Interviewer: We start with a 70-residue minibinder against a DUF433 domain-containing protein from the Bacteroidota/Chlorobiota group.

The target: MTARQSIQIDPEVLGGTPVFSGTRVAIQTLFDYLETSSLNDFLEGYPSVSREQAETVIELASKLLNTFSTEYEGVA

The starting binder: SNLSEKIRILRKILRKIERQIEELIEKLRENEGDDEAAERILETILAKYYIAMKITKKIRELKKEKAAQQ

Folding the sequences together gives this model.
């Protein structure tokens, strides 16, 4: 599953905020849950988002993290 | 305090990442006809969300540490 299949940016949906495709659930909301809770809790709270979509977003998001590690030196 | 300065710096970085996401969304509109470029831009946006989450977690940790010193 590609990023283009998993997320959508449409000016008519939350002012162009990235959302899970086919929903009005912002990508930011997933990361808010991952900050303090779990993926399972997110999926229970937002059943319009499939596990496959959420897992794809997390996988793709983490894929480039090591590539950009030197750009974020001193952050943590 | 040292903790307050670290929190201030991390918040500044977080705001920069938020601006970078907005810029990437605009860049995506400029690349609607290029599927591979659009895919990479979207992946970069997702990575920025992940990094922002890590920074926000660190800020929360530092705020707890600061509160415990009071």
């Amino acid at each position: 599953m590609t990023a283009r299949q998993s997320i959508q940016i449409d000016p008519e949906v939350l002012g162009g905020t990235p959302v899970f495709s086919g929903t009005r659930v912002a990508i930011q909301t997933l990361f808010d849950y991952l900050e303090t809770s779990s993926l399972n809790d997110f999926l229970e709270g937002y059943p319009s988002v499939s596990r496959e979509q959420a897992e794809t977003v997390i996988e793709l998001a983490s894929k480039l993290l090591n590539t950009f590690s030197t750009e974020y030196e001193g952050v943590a | 305090s040292n903790l307050s300065e670290k929190i201030r710096i991390l918040r500044k970085i977080l705001r920069k990442i938020e601006r970078q996401i907005e810029e990437l969304i605009e860049k995506l509109r400029e690349n609607e006809g290029d599927d591979e470029a659009a895919e990479r831009i979207l992946e970069t946006i997702l990575a920025k969300y992940y990094i922002a989450m890590k920074i926000t977690k660190k800020i929360r940790e530092l705020k707890k540490e600061k509160a415990a010193q009071q």

How does it sit?

Designer: All structures and outcomes here are computed, not measured. The binder's helix 2 supplies most of the interface. In its middle, L46, Y49, Y50, I51 and M53 cover a largely hydrophobic surface that includes target F31, A61 and L65. Near its beginning, D35 and E39 meet target R4, and farther along, R60 pairs with target E35. Helix 1 adds contacts with target I9, P18 and V75.

Interviewer: What does I51L do, in helix 2?

Designer: It is computed to be very unfavorable. Isoleucine rests against target L65 and Y72, whereas leucine gives no reliable pose. The two are the same size, so branching probably matters.

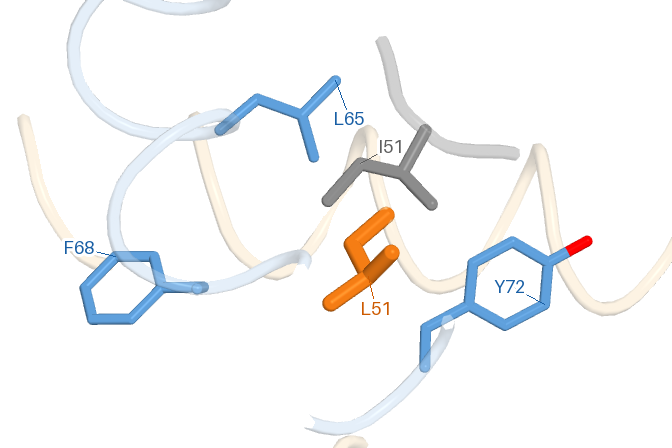
I51L near target L65, F68 and Y72, with the old side chain gray, the new one orange and target residues blue. Dashes in these pictures mark polar contacts in a single prediction; only those that persist from model to model count as bonds in the text.

Interviewer: And A47R with R60K?

Designer: The modelled interaction gets weaker. Alanine grazes target A61 and L64, and arginine presses on A61. Lysine keeps the salt bridge to target E35 but loses the packing. Either mutation could be responsible.

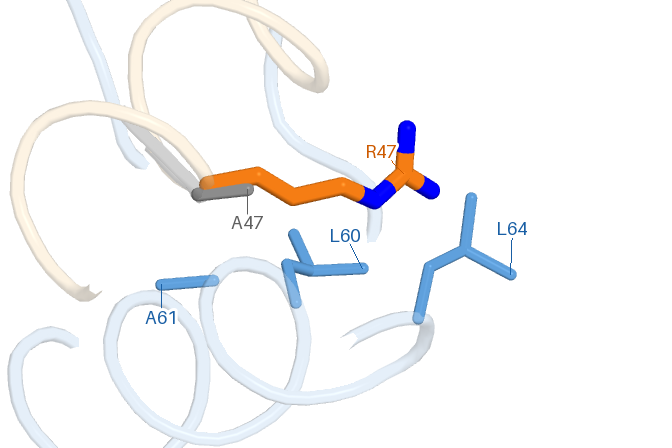
A47R beside target L60, A61 and L64.

Interviewer: What about Y49F?

Designer: That is computed to be strongly unfavorable. Tyrosine sits among target P18, I27, Q28 and F31, but the variant cannot be placed with confidence. Only the hydroxyl is removed, suggesting that it matters here.

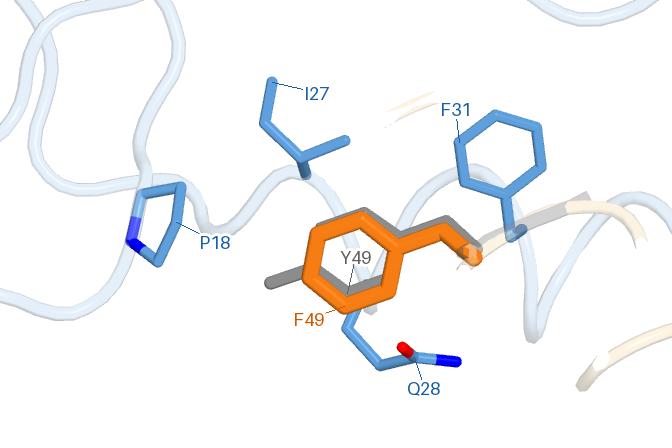
Y49F among target P18, I27, Q28 and F31.

Interviewer: And Y49W together with R60K?

Designer: The modelled interaction gets much weaker. Tryptophan reaches the same target residues as tyrosine, but binder L46 loses target A61, binder Y50 loses target S62, and K60 has no lasting partner. The larger ring may displace its neighbors, though its effect is not isolated.

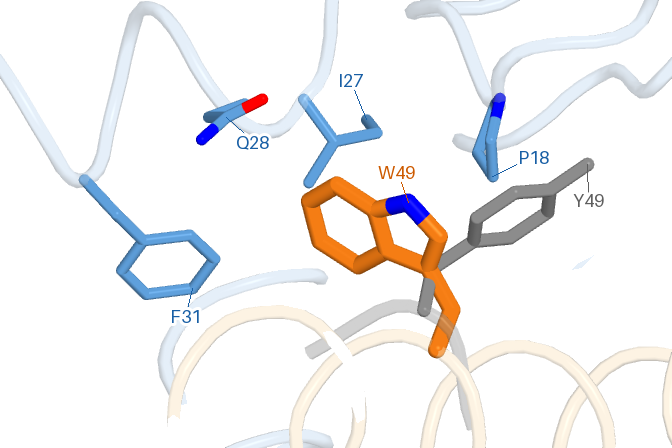
Y49W with target P18, I27, Q28 and F31, the old binder laid onto the new pose.

Interviewer: Next door, how does K48V fare?

Designer: It is computed to be very unfavorable. The variant has no trustworthy pose, yet the lysine has no consistent target contact to lose, so contacts don't explain it.

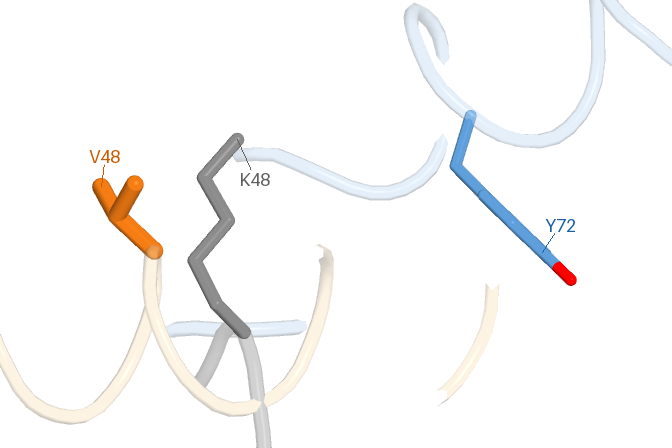
K48V near target Y72.

Interviewer: Over in helix 1, what does E18H do?

Designer: The modelled interaction gets stronger, and this variant becomes the running best. Glutamate has no regular partner, and histidine only brushes target Q28. Removing a negative charge may help, but so light a contact explains little.

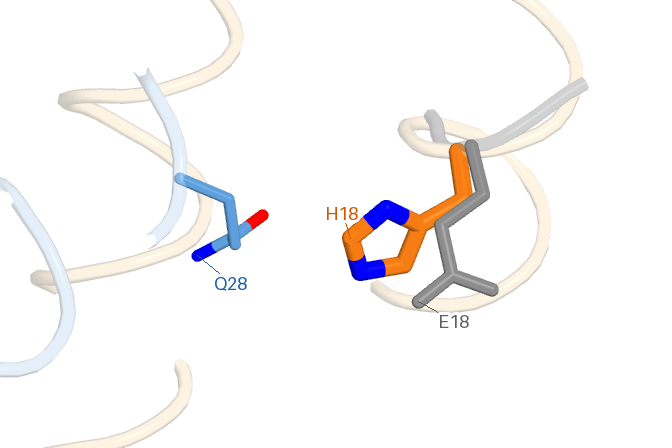
E18H beside target Q28.

Interviewer: With H18 carried forward, what about T44D in helix 2?

Designer: It is computed to be highly unfavorable. In the running best, threonine lies against target F68, a contact aspartate loses. A carboxylate is probably a poor neighbor for that nonpolar ring.

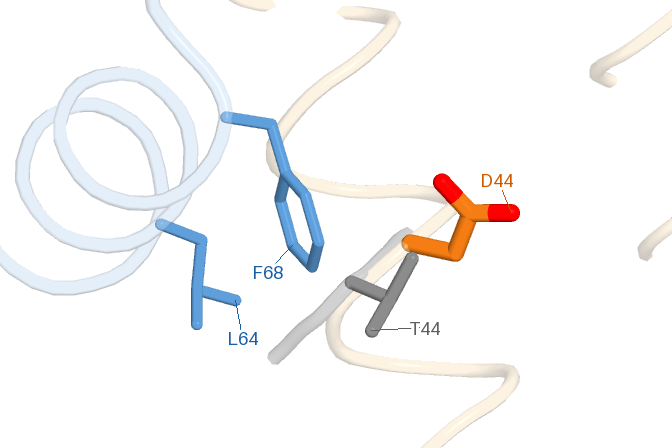
T44D near target L64 and F68.

Interviewer: And M53Q?

Designer: The modelled interaction becomes far weaker. Methionine nestles against target F31, L34 and E35, while glutamine leaves the pose uncertain. Its length is similar, but its polar amide probably suits this mostly greasy patch poorly.

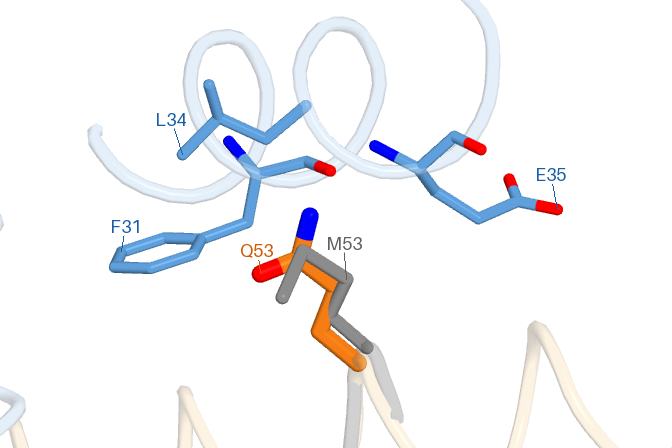
M53Q with target F31, L34 and E35, the variant laid onto the earlier design's pose.

Interviewer: One position along, what happens with K54N?

Designer: It is computed to be very unfavorable. Both side chains merely skim target L65. Elsewhere, binder Y49 loses target P18, and binder K57 gains a hydrogen bond to the backbone of target L34. The cause is unclear.

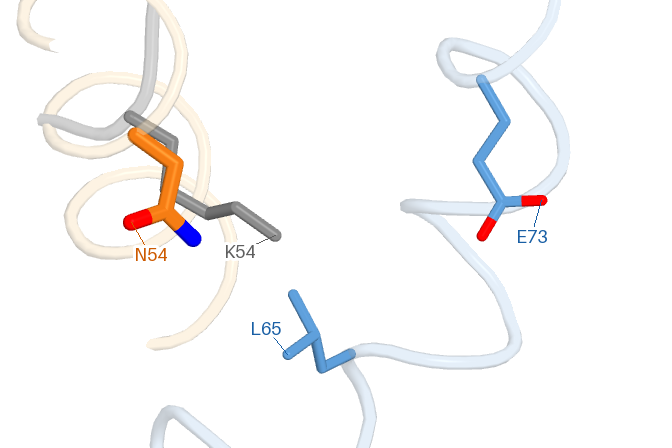
K54N near target L65 and E73.

Interviewer: How about K54L with K6R, in helix 1?

Designer: The modelled interaction is essentially unchanged, so neither is kept. Arginine, like lysine, grazes target A76, and leucine gives up the faint contact with target L65. This pair, at least, tolerates an uncharged position 54.

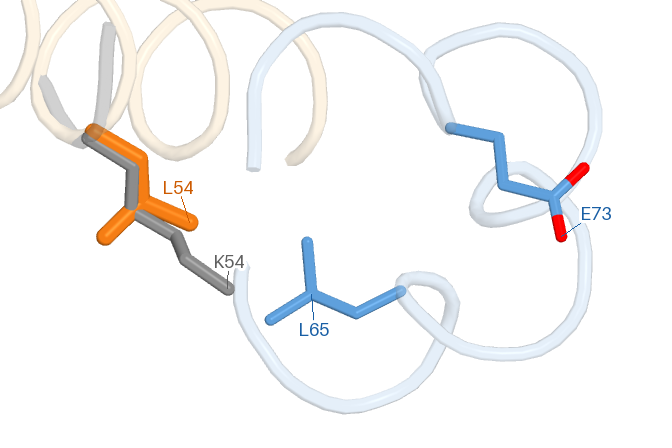
K54L near target L65 and E73.

Interviewer: What does E32W do, in the loop between the helices?

Designer: It is computed to be unfavorable. Glutamate hardly reaches target R4, whereas tryptophan lies against target R4, Q8 and I9 and makes a backbone hydrogen bond to R4. However, binder I25 loses target I9, and binder E43 loses its salt bridge to target K63. Such losses may outweigh the gains.

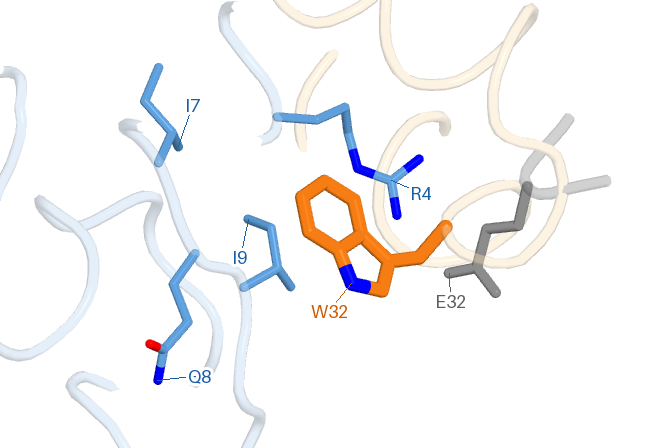
E32W with target R4, I7, Q8 and I9.

Interviewer: And E39R, early in helix 2?

Designer: The modelled interaction gets much weaker. Glutamate touches target T2 and A3 and hydrogen-bonds to the backbone of A3 and R4. Arginine keeps none of this, plausibly because its side chain cannot accept hydrogen bonds from backbone amides.

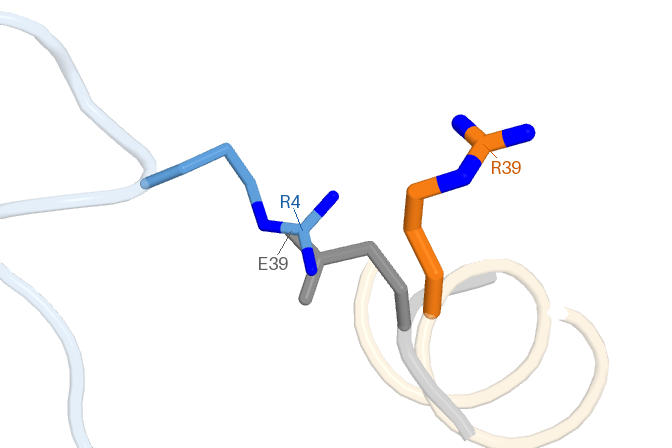
E39R near target R4, the old binder laid onto the new pose.

Interviewer: What comes of D35I with K54R?

Designer: The pair is computed to be unfavorable. Isoleucine gives up the salt bridge to target R4 without forming a lasting contact, and arginine loses the light touch on target L65. Their effects can't be separated here.

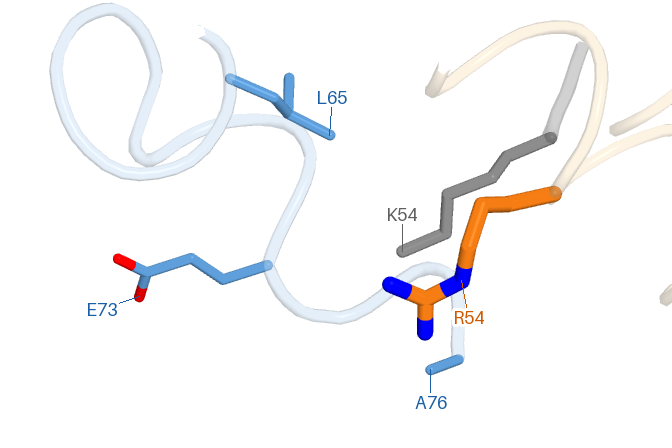
K54R near target L65, E73 and A76.

Interviewer: And L28V with K48I, one in each helix?

Designer: The modelled interaction weakens. Valine sits against target I9, which leucine only grazes in the running best. Isoleucine loses lysine's faint contacts with target F68 and Y72, and the bridge from binder E43 to target K63 disappears. The K48V result makes position 48 a suspect, without settling it.

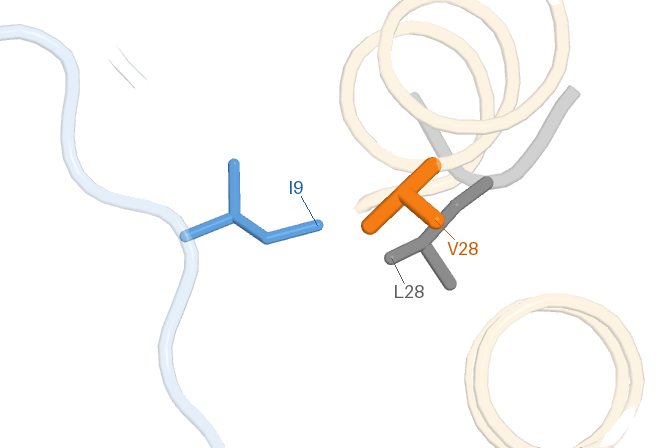
L28V beside target I9.

Interviewer: What about K54R alone?

Designer: It is computed to be unfavorable. Both residues are positive and just brush target L65, so contacts offer no explanation. It does mean the earlier pair's result can't be pinned on D35I.

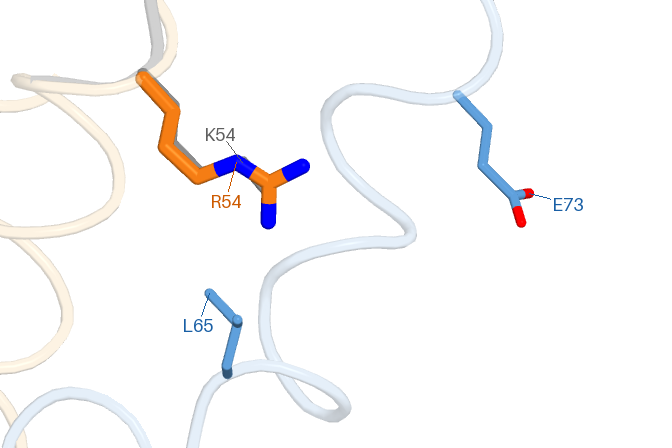
K54R beside target L65 and E73.

Interviewer: How does E39I fare?

Designer: The modelled interaction is far weaker. Isoleucine touches target R4, but the backbone hydrogen bonds vanish, the pose shifts, and binder D35 loses its salt bridge. Together with E39R, this suggests that the carboxylate anchors this end of the helix.

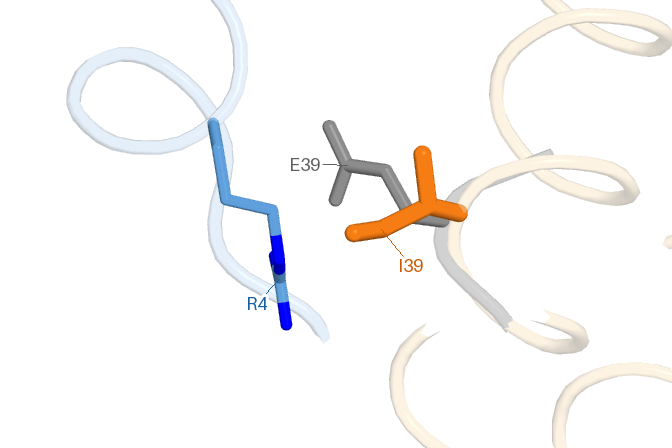
E39I near target R4, the old binder laid onto the new pose.

Interviewer: And L28Y with D35W?

Designer: The pair is computed to be favorable and becomes the running best. Tyrosine turns a glancing contact with target I9 into packing. Tryptophan trades the salt bridge for packing against target R4, and aromatic rings often suit arginine's flat, charged group. Binder L42 also gains target I7 and I9. Neither mutation can take sole credit.

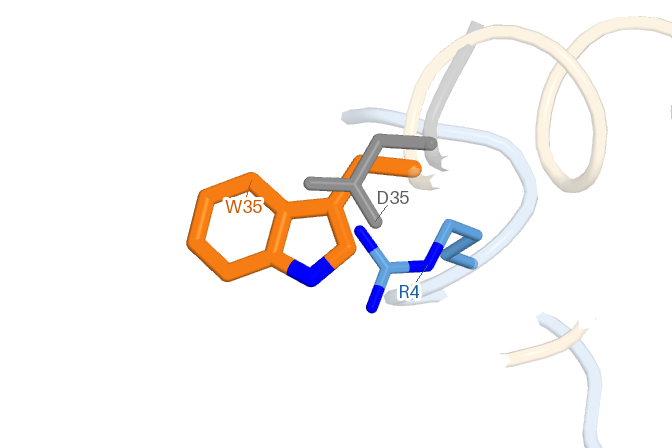
D35W beside target R4.

Interviewer: Which design is best overall?

Designer: The one carrying E18H, L28Y and D35W, whose modelled interaction is much stronger than the starting design's, with a confidently predicted interface.

Its sequence: SNLSEKIRILRKILRKIHRQIEELIEKYRENEGDWEAAERILETILAKYYIAMKITKKIRELKKEKAAQQ

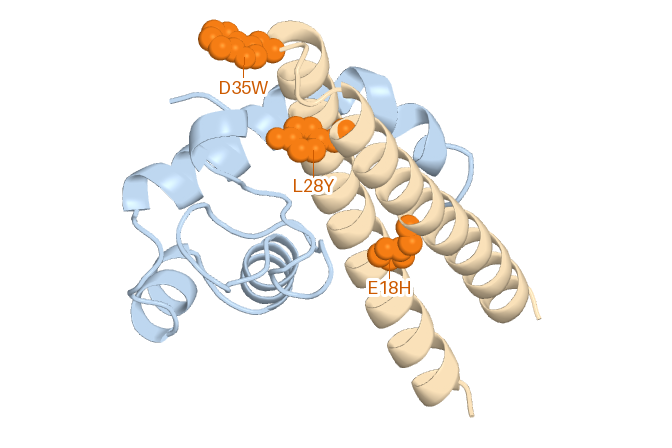
The whole final complex, target pale blue and binder pale orange, with side chains that differ from the start as orange spheres.

Interviewer: So what does this target want from a binder?

Designer: The predictions favor a closely fitted, largely hydrophobic face on helix 2: tyrosine at 49 against target P18, I27, Q28 and F31, isoleucine at 51 against target L65, and methionine at 53 against target F31 and L34. Binder L46 and Y50 complete that face, though no variant tests them. Around it, they favor glutamate at 39 for the target's A3 and R4 backbone, threonine at 44 beside target F68, histidine at 18, and the aromatic pair Y28 and W35 against target I9 and R4.

They disfavor arginine or isoleucine at 39, aspartate at 44, glutamine at 53, and even conservative swaps at 49 and 51. Lysine remains the safest predicted choice at 48 and 54, despite few contacts. And as E32W suggests, new contacts at one position need to be weighed against those lost elsewhere.